User: The target is a DUF3558 domain-containing protein from Actinokineospora, possibly just one domain of it: MISRVRAVIATAALAFIASCGTSSPGEPVPGPNTAERTSTQSTSAEPTTERATTLADMSPCDLLTSDDRQTLGVTKVEGEAQTGSARICTAHTAAGTTSTGIRTNAGLDGVRASNATETRVGSHDAKIAKNSAAGGCTVYIGVSDSSRVDVVSVDRQGDVEESCALAERTAGLVEKNLPES

The starting minibinder is: MIYKVKVEGEEYEVDISESSFSFEDGAFFAFRYYDKKKKKRYLFFLFKDDEGDLWVLEKYELE

Structure prediction before any mutation:
Amino acid sequence: MISRVRAVIATAALAFIASCGTSSPGEPVPGPNTAERTSTQSTSAEPTTERATTLADMSPCDLLTSDDRQTLGVTKVEGEAQTGSARICTAHTAAGTTSTGIRTNAGLDGVRASNATETRVGSHDAKIAKNSAAGGCTVYIGVSDSSRVDVVSVDRQGDVEESCALAERTAGLVEKNLPES
Amino acid sequence: MIYKVKVEGEEYEVDISESSFSFEDGAFFAFRYYDKKKKKRYLFFLFKDDEGDLWVLEKYELE
Repeated sequence: MISRVRAVIATAALAFIASCGTSSPGEPVPGPNTAERTSTQSTSAEPTTERATTLADMSPCDLLTSDDRQTLGVTKVEGEAQTGSARICTAHTAAGTTSTGIRTNAGLDGVRASNATETRVGSHDAKIAKNSAAGGCTVYIGVSDSSRVDVVSVDRQGDVEESCALAERTAGLVEKNLPES
Repeated sequence: MIYKVKVEGEEYEVDISESSFSFEDGAFFAFRYYDKKKKKRYLFFLFKDDEGDLWVLEKYELE
């Protein structure tokens, strides 16, 4: 009996994230109130879009839309997982693996990789860290003073330049889906 | 130190101090794992982030 309760506890933590901040609590009151309302349709020019989403409310798997995944050639997604202070989504392509993590405990100033250099992703300040020995590459996208997105990519053949190309392409797509500040 | 990582809906406990090797100053690791219940061997390719937490990038089933 090897025993250990090995599997159980961490699974519970993941479930809590999915329930919090989800949109509607699933209680639609659609029909009744709209139908009985007096009609007056507002023609207001007001954009009622207040679906403002912070990075904390997003799933990392939603940072790449289905079109983005198609552009990257994604063949498999592992689904959201939490590892410590990051929530990650890993996407596999024929060329390699690209993993996107949301971090709300640190912005770009918290990057400690000594090989990180400054760059930009779209309109966002960013950093990129090249690991030639491992054939991996990480792009850090600044979102706020206390939040960022980390993109970690590895080329299937261990070519660090290809890993950085994949990380940069992933980051460019991710950046377009970040919340407006 | 033992880390808990989740891959394909399953959770694993990984102690990278027992890892086969490191590609660099602890940022990337290849780790061999034997699942006694399934009688399968795996090779995990892992990334250790700035907070010291592990991301599973790949899980290869070994023959």

Where do they meet?

Reply: Mainly across the target's strands. Binder Trp55 lies against target Thr83, Ile88, Ser99 and Gly101, while binder Phe28, Phe45, Phe47 and Leu57 cover the area around target Val152 and Val154. Binder Glu8, Asp49 and Asp50 form salt bridges with target Lys76, Arg103 and Arg148, respectively. The binder has 63 residues, so any higher number belongs to the target. All structures and effects on binding here are computed predictions, not measurements.

User: What does V7F/F28I/E58L do?

Reply: Predicted affinity is higher, and this variant becomes the parent. Val7 only brushes target Glu78, whereas Phe7 rests against Glu78 and His92. Ile28 keeps the old ring's contacts with Asn131, Ala134, Gly136 and Val152 but lets go of Val154. Leu58 trades a hydrogen bond with Thr97 for contact with Arg156. Added nonpolar contact may help, but the pose also shifts, and no substitution can be credited alone.

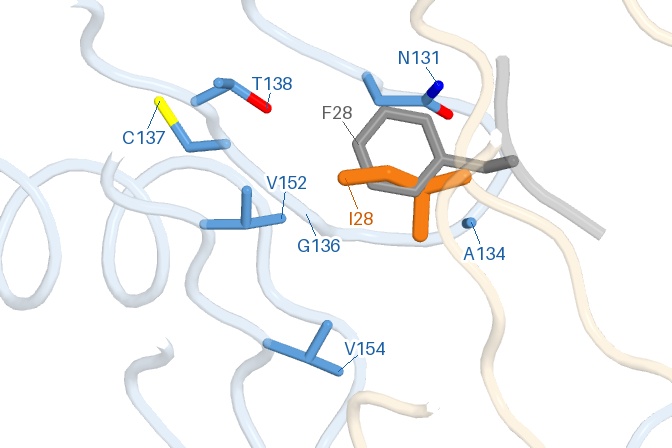
F28I near target Asn131, Ala134 and Val152, with the old binder overlaid on the new pose (old side chain gray, new orange, target blue). Only one of the repeated predictions is pictured each time, with dashes for its possible hydrogen bonds; some don't hold up in repeat predictions, and the text doesn't count them.

User: And Y34P/F47Q?

Reply: Predicted affinity is much lower, with no reliable placement of the binder. In the parent, Phe47 covers target Thr138 and Val152, a surface that polar glutamine probably suits less well. Tyr34 has no steady target contact, but proline could disrupt its strand. Either might be responsible.

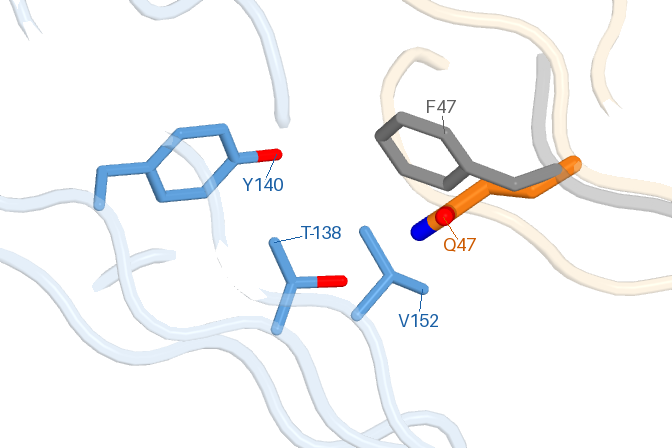
F47Q overlaid on the parent's pose, near target Thr138, Tyr140 and Val152.

User: What about F23P/A30K?

Reply: The pair is predicted to strengthen binding and is carried forward. Loop position 23 makes no steady target contact before or after, and Lys30 just grazes target Ala134, which Ala30 does not reach. The pose shifts, but these contacts do little to explain the gain.

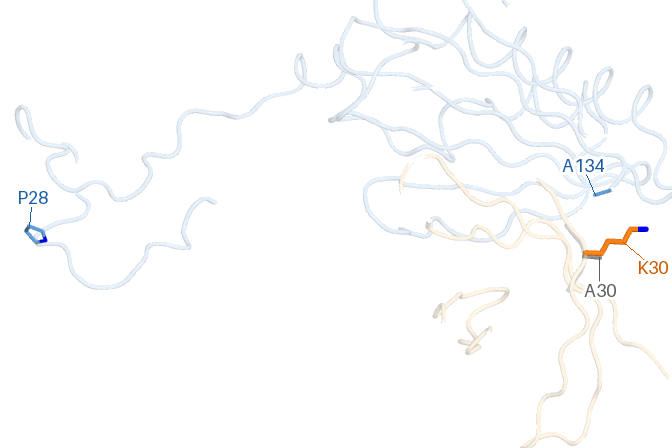
A30K with target Pro28 and Ala134.

User: How does F7Q/D25L fare?

Reply: The predicted effect is strongly negative. Gln7 gives up the ring's contact with target His92, instead hydrogen-bonding to Glu78 and touching Ala81. Leu25 loses the aspartate's salt bridge with Arg112 and only skims Ala134 and Arg156. The pose moves, and binder Glu8 loses its backbone hydrogen bond to Glu78. This variant cannot separate the two substitutions.

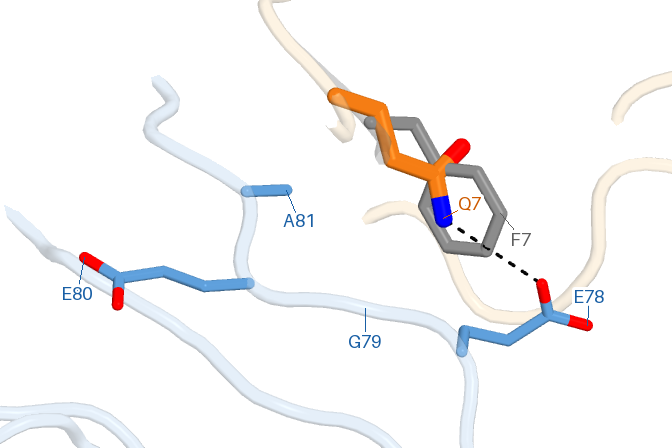
F7Q near target Glu78 and Ala81, with the old binder overlaid on the new pose.

User: What happens with F7W/E8A/D25L?

Reply: Predicted affinity falls sharply, and the binder's position becomes uncertain. Tryptophan puts a bulkier ring where Phe7 meets target His92. Ala8 cannot form the salt bridge with Lys76, nor Leu25 the one with Arg112. Crowding or lost charge pairing could each contribute.

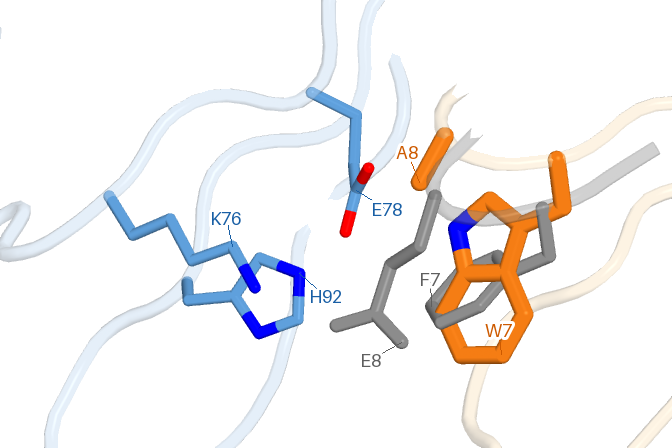
F7W/E8A overlaid on the parent's pose, near target Lys76, Glu78 and His92.

User: And E8Y/E24H/W55L?

Reply: This variant is predicted to weaken binding greatly and has no dependable pose. The parent's Trp55 spans target Thr83, Ala86, Ile88, Ser99, Gly101 and Val152. Small residues like these leave room for a broad ring, which leucine probably cannot fill. Tyr8 also removes the charge facing Lys76, while Glu24 has only marginal contact with Ser114 to lose.

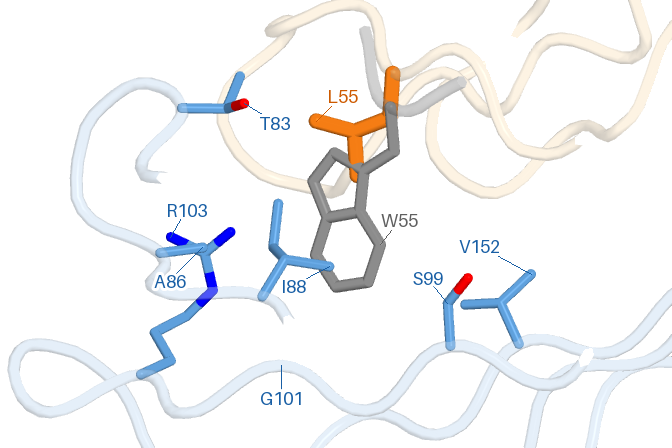
W55L overlaid on the parent's pose, near target Ile88, Ser99 and Gly101.

User: What comes of F7I/G26S/L57V?

Reply: Predicted affinity is far lower. Ile7 loses target His92, and neighboring binder Glu8 loses its bonds to Lys76 and Glu78. Ser26 gains hydrogen bonds with Arg112 and Tyr140, and Val57 keeps leucine's contacts with Thr97, Val152 and Val154. The visible damage is thus around positions 7 and 8, suggesting that the phenylalanine helps seat that edge.

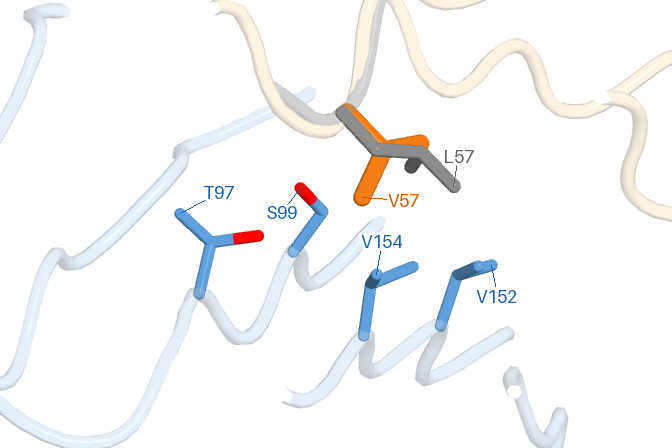
L57V with target Thr97, Val152 and Val154.

User: How about L57N/L58N?

Reply: The predicted effect is large and negative, with no trustworthy pose. In the parent, Leu57 covers target Val152 and Val154 and makes a backbone hydrogen bond to Thr97, while Leu58 lies against Thr97 and Arg156. Asparagine is similar in size but polar, so burying it here probably costs hydration without enough in return.

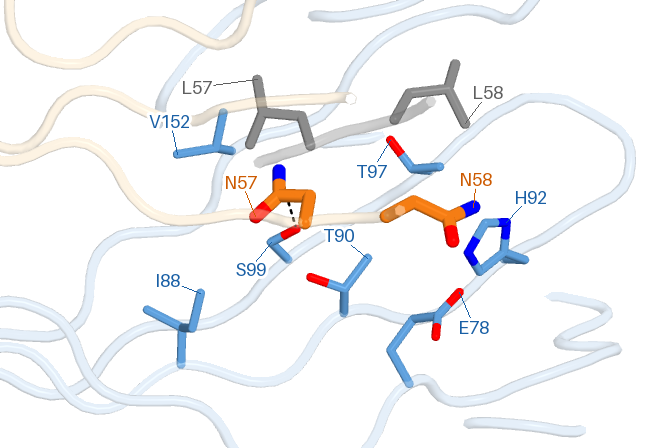
L57N/L58N with target His92, Thr97 and Val152.

User: What does E8M/D49G/L57P do?

Reply: It is predicted to weaken binding substantially. Met8 touches target Lys76 and Glu78 but offers no salt bridge. Gly49 loses the pairing with Arg103, although binder Asp53 picks one up. Pro57 keeps leucine's partners, yet proline could strain the strand. The loop at binder Asp50 and Glu51 also loses hydrogen bonds, so several causes are plausible.

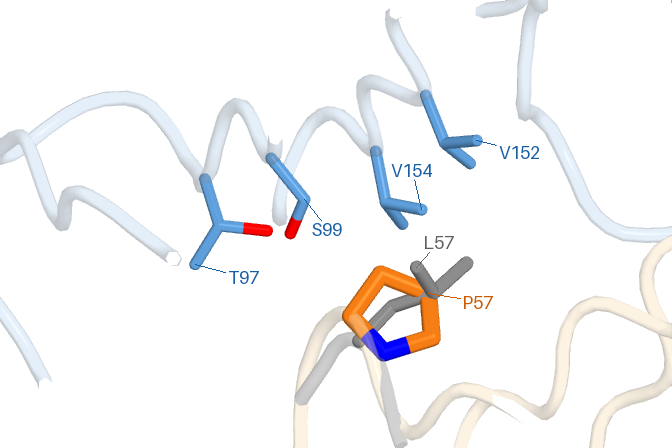
L57P with target Thr97, Val152 and Val154.

User: And G26A/E51Y/L58F?

Reply: Predicted affinity drops a long way. Glu51 forms a salt bridge with target Arg103 and hydrogen bonds with Ser85 and Asn105. Tyr51 exchanges these for a hydrogen bond to the Gly110 backbone and contact with Arg103, Ala106 and Arg112, possibly a poor trade beside so much positive charge. Phe58 swaps Arg156 for His92, and Ala26, like glycine, hardly reaches Ala113 and Tyr140.

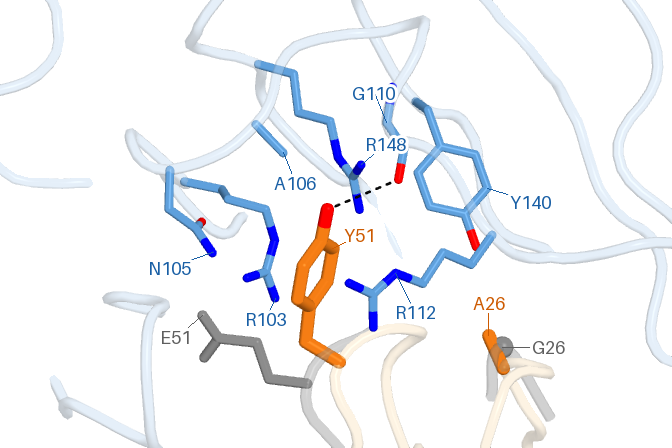
E51Y/G26A with target Arg103, Asn105, Arg112 and Tyr140.

User: What about E24K/A27K?

Reply: Binding is predicted to be much weaker, and no pose is convincing. The original residues only brush target Ser114 and Asn131, so lost contacts explain little. Added positive charge near Arg112 might be repulsive.

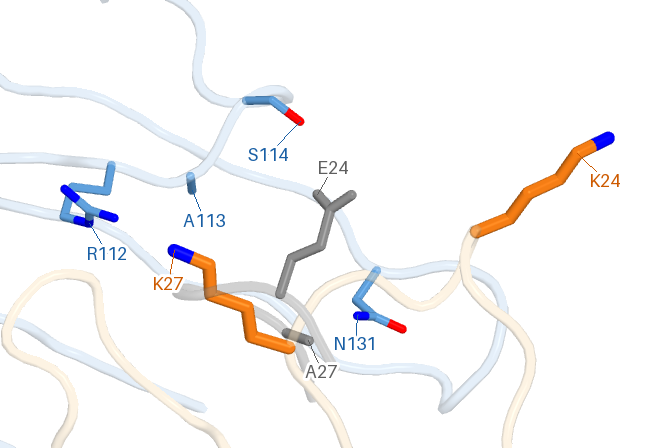
A27K/E24K overlaid on the parent's pose, near target Arg112, Ser114 and Asn131.

User: How does E8H/I28W fare?

Reply: Its predicted effect is strongly negative. His8 hydrogen-bonds to target Glu78 but loses the Lys76 salt bridge. Trp28 touches the same residues as isoleucine, yet lacks its backbone hydrogen bond to Asn131. Binder Asp25 also parts from Arg112, and Phe47 from Thr138, so the larger ring may be displacing its neighbors.

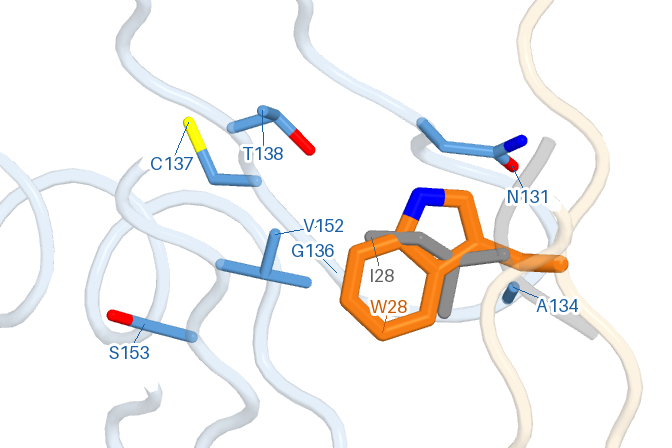
I28W with target Asn131, Ala134, Cys137 and Val152.

User: And Y3H/D25L?

Reply: Predicted affinity is higher, making this the new parent. Position 3 has no steady target contact either way. Leu25 gives up the salt bridge but stays against target Arg112, perhaps along its aliphatic stem. Binder Asp49 adds packing against Arg103, and Leu58 reaches Val154. Neither substitution is isolated, but leucine is evidently tolerated here, which points toward positions 7 and 8 in the earlier variants containing D25L.

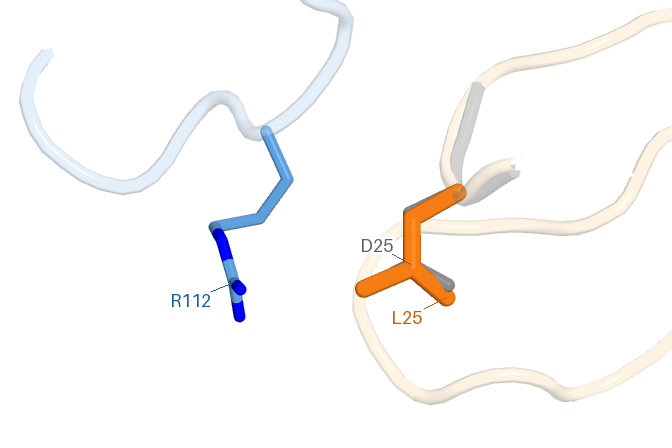
D25L with target Arg112.

User: What happens with E8D/F45I?

Reply: Predicted affinity is far lower, and the binder has no reliable placement. Aspartate keeps the charge of Glu8 but may be too short to reach target Lys76. Isoleucine stays nonpolar but may cover Val154 less well than Phe45. Even conservative substitutions can alter reach and shape.

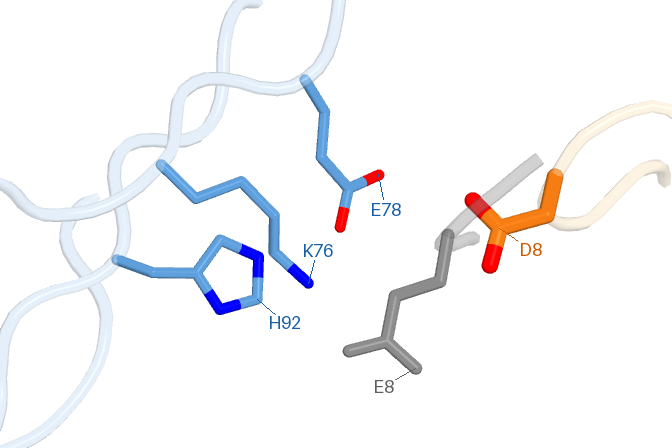
E8D overlaid on the parent's pose, near target Lys76, Glu78 and His92.

User: And D53M/Y60F?

Reply: Predicted affinity is essentially unchanged, so the parent stays. Met53 keeps the contact with target Thr83 and adds Gly84. Phe60 replaces tyrosine's hydrogen bond to the Arg156 backbone with packing against that residue. Both positions may be tolerant, or the effects may cancel.

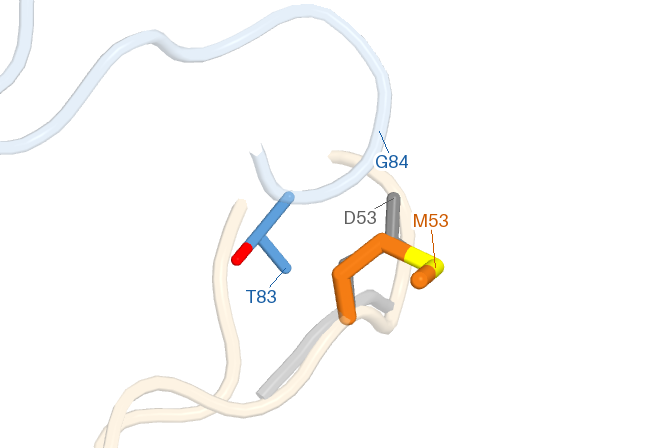
D53M with target Thr83 and Gly84.

User: Which design comes out best overall?

Reply: The one carrying Y3H/V7F/F23P/D25L/F28I/A30K/E58L. Its predicted affinity is much higher than the starting design's, and its interface is modelled with confidence.

Its sequence is: MIHKVKFEGEEYEVDISESSFSPELGAIFKFRYYDKKKKKRYLFFLFKDDEGDLWVLLKYELE

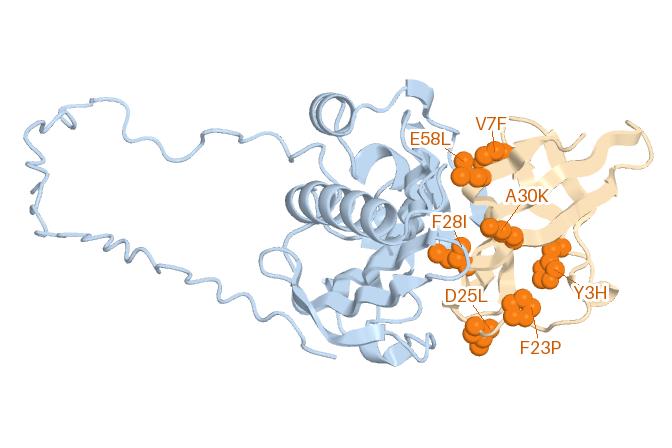
The final complex, with the target pale blue, the binder pale orange and side chains that differ from the start as orange spheres.

User: What does this target want from a binder?

Reply: The predictions favor a nonpolar center: Trp55 over target Ile88, Ser99 and Gly101, with Phe45, Phe47, Leu57 and Leu58 around Val152 and Val154. Beside it, they favor Ile28 near Asn131, Phe7 against His92 and Leu25 along Arg112.

At the rim they favor acidic side chains facing the target's basic ones: Glu8 for Lys76, Asp49 and Glu51 for Arg103, and Asp50 for Arg148. Positions 53 and 60 appear more forgiving.

They argue against replacing Phe7 or Glu8, making the central residues smaller or polar, tryptophan at 28, lysines at 24 and 27, and proline within strands. Since every variant combines substitutions, these preferences for individual positions remain inferences.